Mutating a minibinder against an SRCR domain-containing protein

The target is an SRCR domain-containing protein from jawed vertebrates (Gnathostomata).

Target sequence: MPSAMPSPCSAPCILAALLFLWAQAQAQNEPAKIQLRLAGSKRKHNEGRVEVYYNGEWGTVCDDDFSIYAATVVCRELGYVEAVSWSPSAKFGQGEGRIWLDNVHCTGREVTLAECSSNGFGVSDCKHSEDVGVVCSTRRIPGFRFVGALANNVEVNHCHYSASPSKPSRS

Starting binder sequence: NLPAYPGMSPEAFKEMIRADLAMALRDMRENGASEDEIEELIEQYKEFLKENGFEGEFEEILKAAQ

Folding the sequences together gives this model.
Amino acid sequence: MPSAMPSPCSAPCILAALLFLWAQAQAQNEPAKIQLRLAGSKRKHNEGRVEVYYNGEWGTVCDDDFSIYAATVVCRELGYVEAVSWSPSAKFGQGEGRIWLDNVHCTGREVTLAECSSNGFGVSDCKHSEDVGVVCSTRRIPGFRFVGALANNVEVNHCHYSASPSKPSRS
Amino acid sequence: NLPAYPGMSPEAFKEMIRADLAMALRDMRENGASEDEIEELIEQYKEFLKENGFEGEFEEILKAAQ
């Protein structure tokens, strides 16, 4: 059996290659690179305070203008199918440090929270008593947490995972 | 409708799924998930691998993720 698929990206270190290609494609019109986590003393695997790793530091997201659409983007970036709900007013406890995002507006189709509009990283007059939390669905999108940041706003290349390459453009 | 995955070899796809499952299981166990929730996760991944043509490889992937 052939060890490689007909895909041009058949190298054995695919995750490293995908990260390399993603970094090169992202040199132009890319959202900031972030990581997400759910935190708080009352968190579960699928729910908690939203924290964002940016510029070397974990910080939080203000609840101002937060929505179920933004919650969906957060949950999908974390590998869940969708958001069930979100909570204002530090329901999962107050975080510490920076408040990285404020007035977040998402369509719900973004692959990363960093693609959503906002006041800009670190621009907020909120307090940690306004830290937002989410409740994500317990159903997951297998593997997507590794893909979400890789697929966002990437110029089309031939290395898209799909069993059916004739599918419509990304949606 | 789920987002598109990047193109990759079957071996890379399987390793990505193994790593993701390992992280999910660890996170759930560390954060108080019940045995029923863990079984549900495992069934979700099994069904997903079947739908993507890796049905016969699920048990190896699961074993390697634990």

Every structure and outcome described here comes from computational prediction, and none has been measured.

The first round changes the binder's Tyr5 to Trp, Ile17 to Pro and Asn31 to Pro. In this variant, predicted recognition of the target is far poorer than in the starting design, which remains the parent sequence. Originally, Tyr5 hydrogen bonds to the backbone of target Pro142, Ile17 rests against that proline, and Asn31 hydrogen bonds to target Arg43. The variant cannot be placed reliably. Both prolines fall in the binder's first helix and may disrupt it, though their effect cannot be separated from that of Trp5.

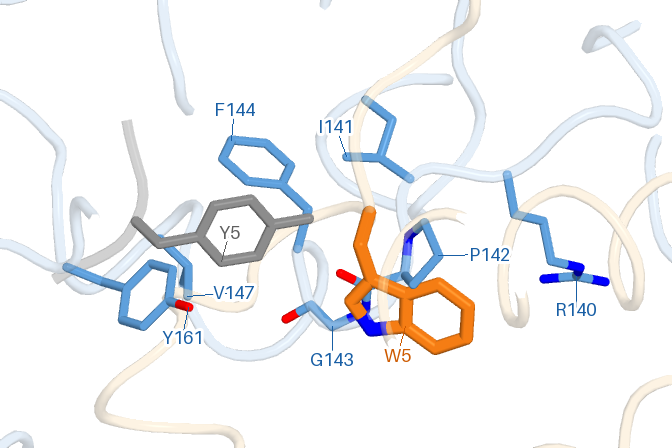
Tyr5 to Trp, overlaid on the parent's pose near target Pro142 and Val147, with the old side chain gray, the new one orange and target residues blue. Dashes in these pictures mark polar contacts in a single prediction; the discussion ignores those that don't recur across predictions.

The next round mutates Ala19 to Leu, and predicted binding is enhanced, so this becomes the parent sequence. Ala19, in the first helix, touches target Phe146. Leucine offers more hydrophobic surface, yet the binder repositions and Leu19 keeps no consistent contact, so the contacts do not explain the gain.

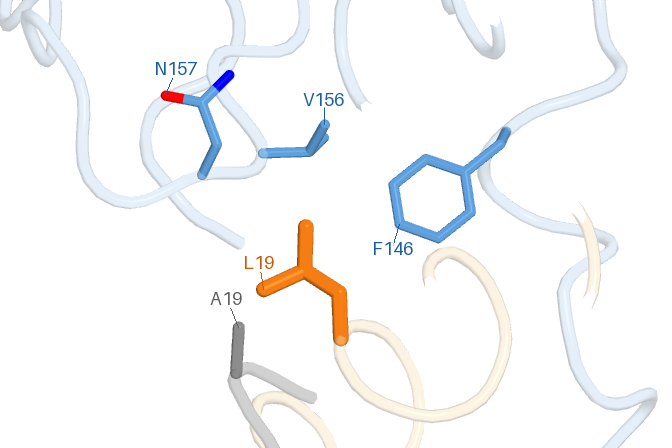
Ala19 to Leu, with target Phe146, Val156 and Asn157.

With Asp20 changed to His, the binder's hold is predicted to loosen greatly, and the parent sequence stays. From the first helix, Asp20 forms a salt bridge with target Arg145, hydrogen bonds to the backbone of Gly143 and lies against Phe146. With histidine, no dependable complex emerges. A bulkier, mostly neutral ring probably cannot replace a compact carboxylate here.

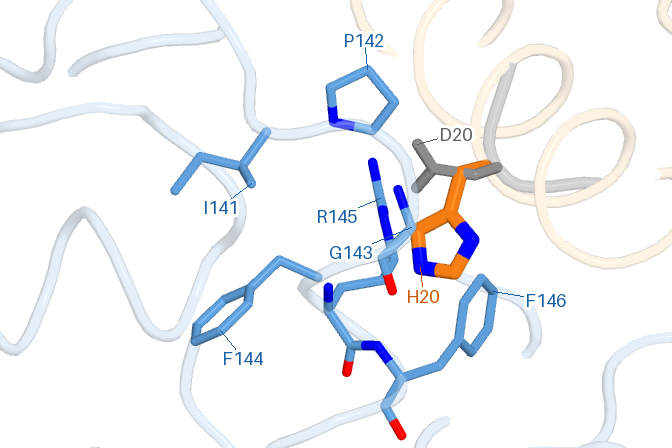
Asp20 to His, overlaid on the parent's pose near target Gly143, Arg145 and Phe146.

In the variant combining Glu11 to Val and Asn31 to His, predicted recognition improves, and both mutations enter the parent sequence. Glu11 only grazes target Leu15, and Val11 has no regular partner. As the binder resettles, residue 31 moves from target Lys44 and His45 to Arg43 and Lys44. A flat ring may suit those long basic side chains, but neither mutation is tested alone.

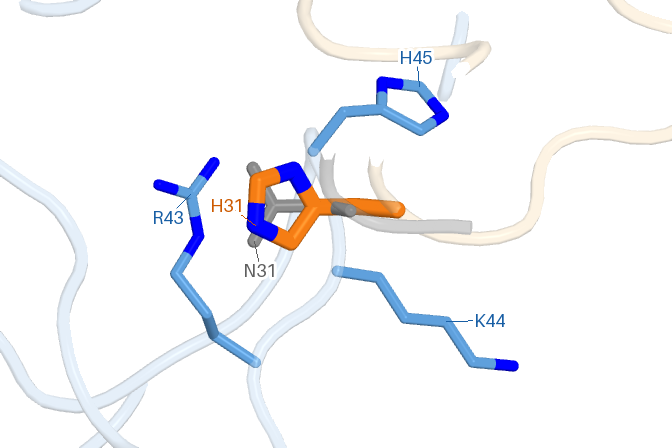
Asn31 to His, with target Arg43, Lys44 and His45.

Another round mutates Gly7 to Ala, Ala24 to Gly and Ala33 to Lys. Predicted binding is greatly diminished, and none is kept. The loop residues Gly7 and Ala33 merely brush target Trp22 and His45, respectively, while Ala24 sits against target Arg140. The variant has no trustworthy binding position. Glycine removes a methyl group and tends to weaken helices, making position 24 one plausible culprit.

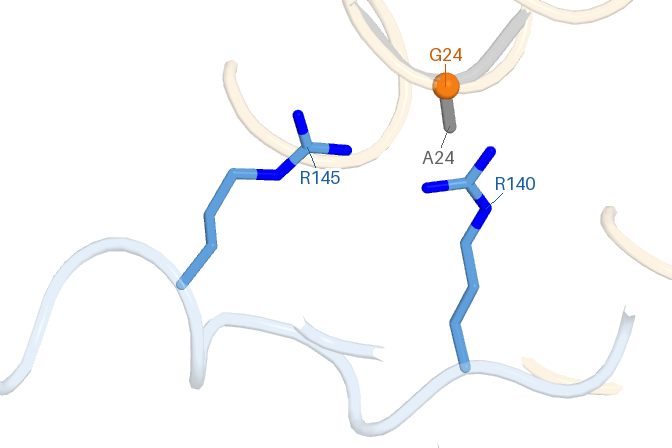
Ala24 to Gly, overlaid on the parent's pose near target Arg140 and Arg145.

Given Tyr5 to Phe, Gly7 to Phe and Leu41 to Gln, the modelled hold loosens sharply, and the parent sequence stands. Tyr5 hydrogen bonds to the backbone at target Pro142 and Phe144. Phe5, lacking the hydroxyl, makes only nonpolar contact with target Phe146 and Val147. Phe7 finds no lasting partner, Gln41 still meets target Arg140, and the displaced binder loses contact between its Met23 and target Phe146. The missing hydroxyl is a reasonable but unproven cause.

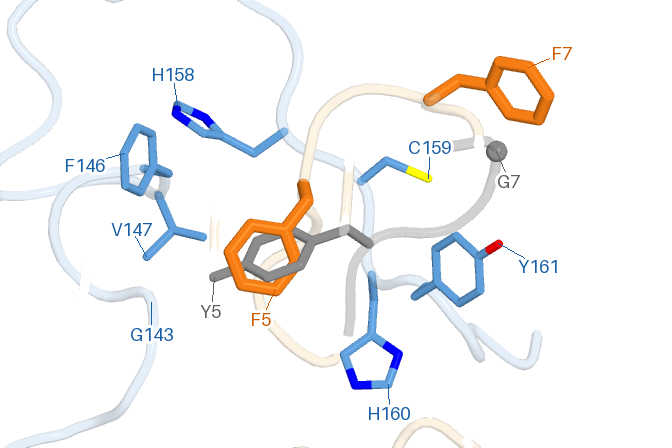
Tyr5 to Phe and Gly7 to Phe, with the old binder overlaid on the new pose near target Phe146, Val147 and Tyr161.

In the variant with Ala24 to Gly, Glu37 to Tyr and Leu41 to Asn, predicted recognition is far poorer, and the parent sequence is unchanged. Ala24 and, from the second helix, Leu41 both lean on target Arg140, while Glu37 hardly reaches target Thr138. No reliable complex forms in the model. Arginine has a hydrocarbon stem, and removing nonpolar surface from both of these partners may leave it poorly supported.

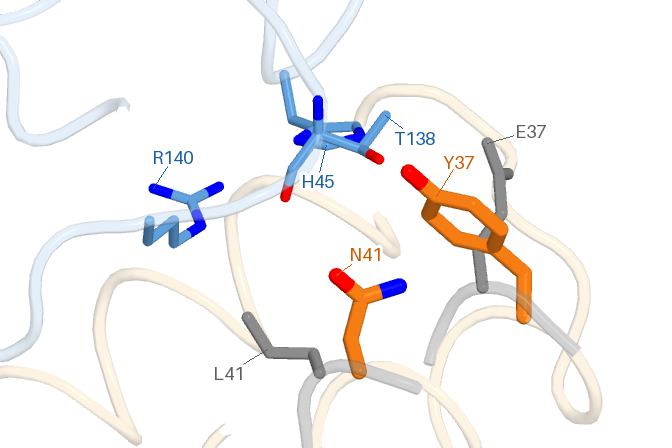
Leu41 to Asn and Glu37 to Tyr, overlaid on the parent's pose near target His45, Thr138 and Arg140.

The following round mutates Tyr5 to Ile, Arg26 to Ala and Asp27 to Glu. Predicted binding is diminished, so these are dropped. Ile5 loses the tyrosine's hydrogen bonds and only skims target Leu150, while position 26 has no stable contact either way. In the altered pose, Glu27 pairs with target Arg140 and Arg145, where Asp27 pairs with Arg43. The new salt bridges apparently do not make up for what is lost.

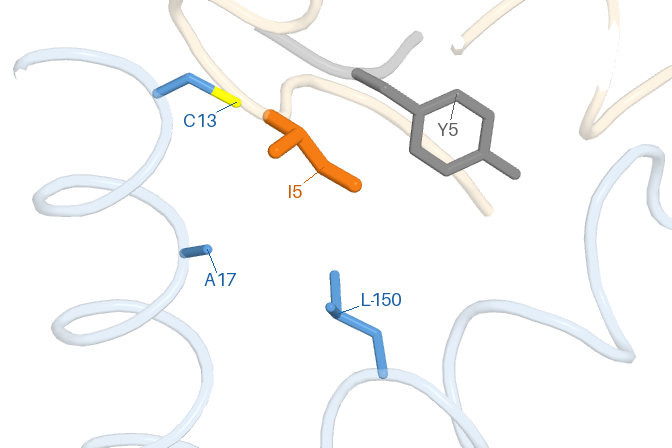
Tyr5 to Ile, with the old binder overlaid on the new pose near target Cys13, Ala17 and Leu150.

With Gly56 changed to Glu, the predicted hold stays about the same, and the parent sequence keeps glycine. This position is in the third helix, where neither residue engages the target, which probably explains the tolerance.

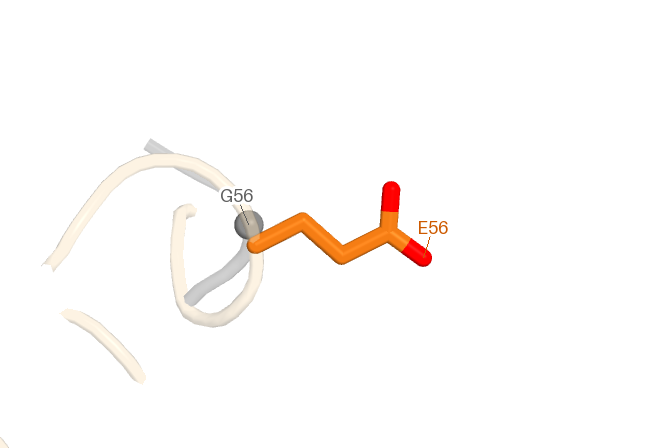
Gly56 to Glu, with no target residue close enough to be drawn.

In the Ile17 to Val variant, predicted recognition is poorer, so isoleucine stays. Ile17 reaches target Pro142, but valine, one carbon smaller, no longer does so consistently. The binder also loses contacts from Tyr5 to target Val147 and from Tyr45 to target Arg140, suggesting that a small gap can unsettle nearby packing.

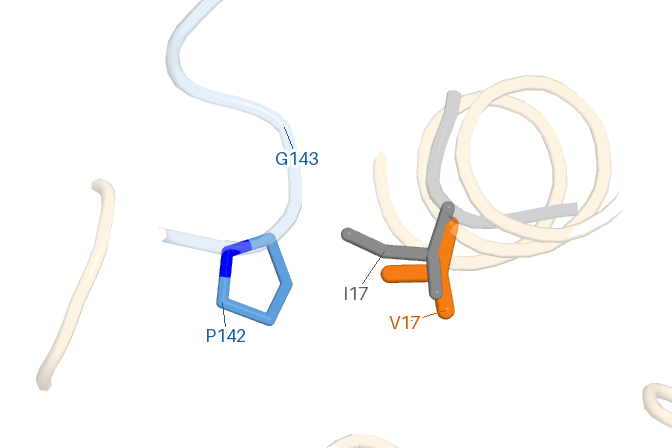
Ile17 to Val, with target Pro142 and Gly143.

Mutating Met28 to Thr diminishes predicted binding, and methionine is retained. Both residues touch target His45, and threonine adds a hydrogen bond to target Arg140, so the contacts alone do not explain the decline. Threonine's branching suits a helix less well, and it offers less nonpolar surface, either of which might outweigh the new bond.

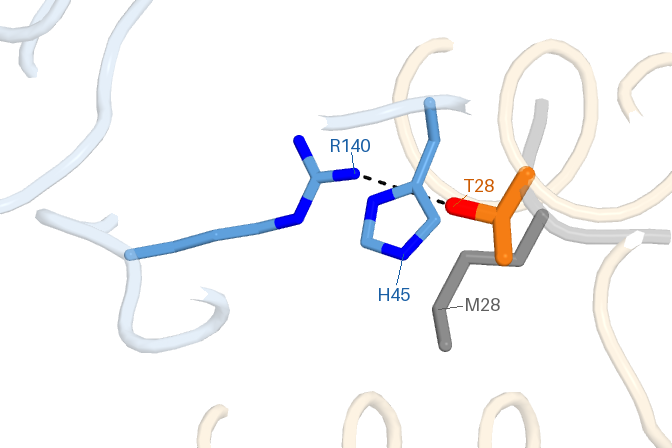
Met28 to Thr, with target His45 and Arg140.

When His31 is changed to Phe, the modelled hold is roughly maintained, and the parent sequence keeps histidine. Phe31 preserves the contacts with target Arg43 and Lys44 and extends to His45 and Arg170. The extra contacts bring no clear benefit, which suggests that either ring is adequate here.

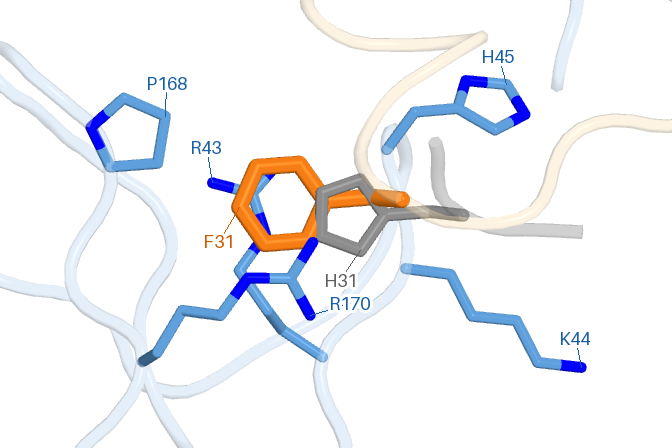
His31 to Phe, with target Arg43, Lys44, His45 and Arg170.

In the Phe48 to Ile variant, predicted recognition is far poorer, and phenylalanine stays. Both residues reach target Pro142 from the second helix. With isoleucine, however, the binder's Tyr5 loses its hydrogen bond to target Phe144 and its contact with Val147. Aromatic faces stack well on proline, and this one may also help seat Tyr5.

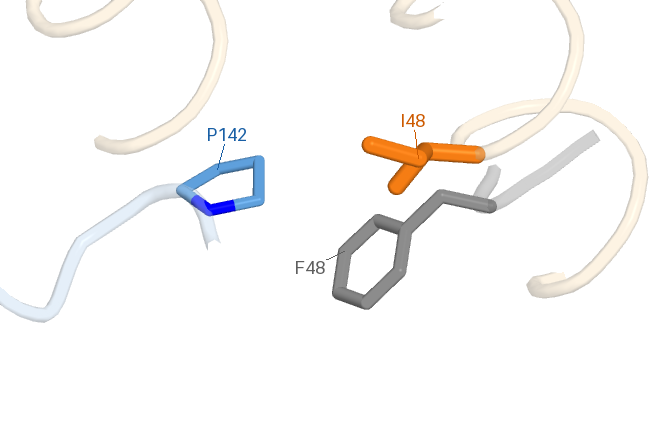
Phe48 to Ile, with target Pro142.

A further round mutates Leu19 to Glu, Ala24 to Asp and His31 to Asn. Predicted binding is greatly diminished, and the parent sequence stands. In the parent, Leu19 now touches target Leu15 and Phe146, Ala24 meets Arg140, and His31 meets Arg43 and Lys44. The variant has no credible docking position. Earlier parents accommodate Asn31, so suspicion falls on the carboxylates introduced at nonpolar contacts, even with an arginine nearby.

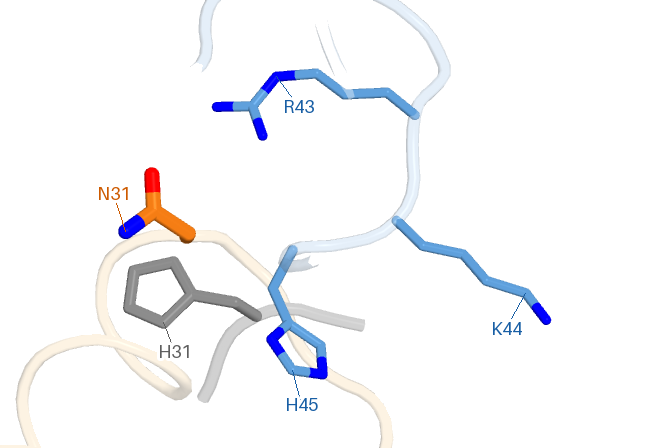
His31 to Asn, with target Arg43, Lys44 and His45.

With Ile17 to Val and Arg18 to Tyr together, the predicted hold loosens greatly, and neither is kept. Val17 again loses target Pro142, and the binder moves. The decline exceeds that of Val17 alone, implying an added cost from Tyr18. Neither residue at position 18 regularly touches the target, so the contacts leave that cost unexplained.

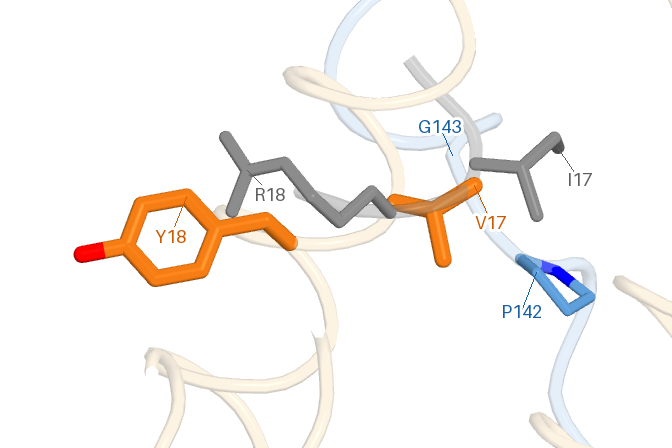
Arg18 to Tyr and Ile17 to Val, with target Pro142 and Gly143.

In the variant with Val11 to Glu, Met16 to Ser and Ala24 to Val, predicted recognition improves, giving a new parent sequence. Position 11 regains its original residue and makes no sustained contact. Ser16 keeps methionine's contacts with target Gly143 and Phe146 but not target Leu19, and Val24 still meets Arg140. The binder shifts, bringing its Met8 onto target Val147 and Ala151 and its Ala12 onto target Leu150, while Asp20 loses its salt bridge to Arg145. The smaller serine may permit this fit, and valine may cover more of the arginine's stem, but the credit cannot be divided.

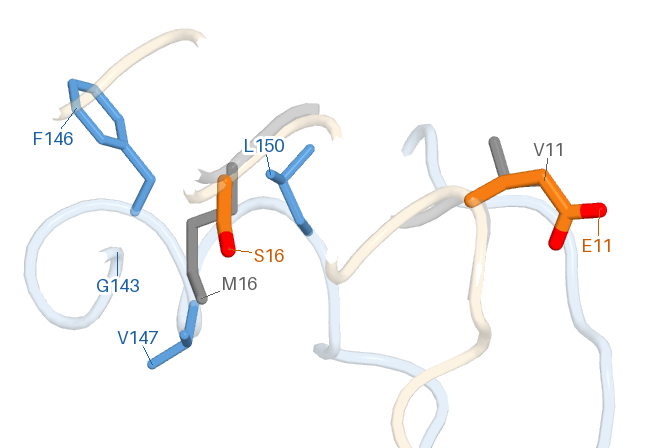
Met16 to Ser and Val11 to Glu, with the old binder overlaid on the new pose near target Gly143, Phe146, Val147 and Leu150.

Mutating the binder's Leu19 to Val greatly diminishes predicted binding, so leucine stays. Valine still touches target Phe146, but the binder slips, losing the contacts of Met8 with target Ala151 and Ala12 with target Leu150, along with Tyr5's hydrogen bond to target Phe144. Since alanine also does worse than leucine in an earlier parent, leucine's longer reach may help set the binder's position.

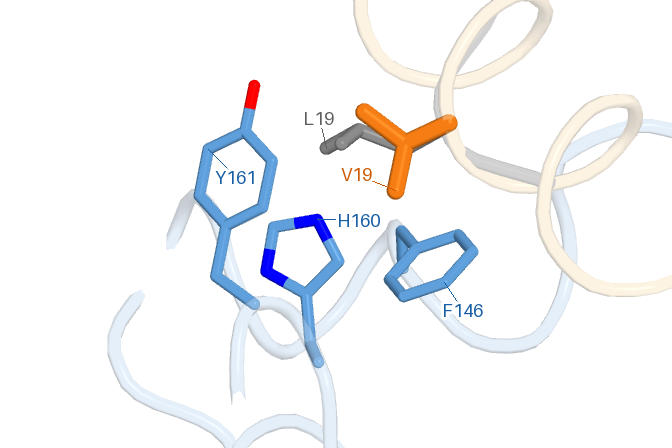
Leu19 to Val, with the old binder overlaid on the new pose near target Phe146, His160 and Tyr161.

The best design overall carries Met16 to Ser, Ala19 to Leu, Ala24 to Val and Asn31 to His. It is predicted to bind far better than the starting design, with a confidently modelled interface.

Final binder sequence: NLPAYPGMSPEAFKESIRLDLAMVLRDMREHGASEDEIEELIEQYKEFLKENGFEGEFEEILKAAQ

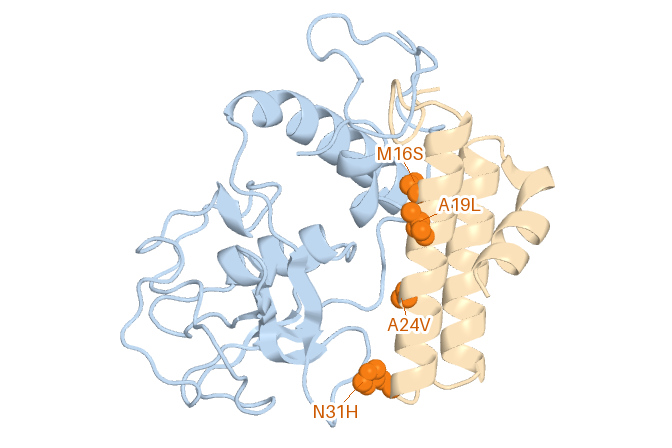
The whole final complex, with the target pale blue, the binder pale orange and side chains that differ from the start as orange spheres.

The predictions favor a binder that fits closely around the target's stretch from Arg140 to Val147. Target Pro142 is best served by isoleucine at binder position 17 and an aromatic ring at 48, and target Phe146 by leucine at 19. Asp20 supplies a compact negative charge, bonding to the backbone of target Gly143 and, in the final model, pairing with Arg140. Tyr5 combines an aromatic surface with hydrogen bonds to the target backbone, and every variant replacing it fares worse, though always alongside other mutations.

With less certainty, the predictions favor a small residue at binder position 16 and nonpolar residues at 24 and 41 against target Arg140. Toward target Arg43, Lys44 and His45, they favor Asp27, Met28 and a ring at 31, either histidine or phenylalanine. They argue against shortening the hydrophobic side chains at 17, 19 and 48, and more tentatively against proline or glycine within the first helix and charges at nonpolar contacts. An added hydrogen bond or salt bridge is no guarantee of better predicted binding when the surrounding fit suffers.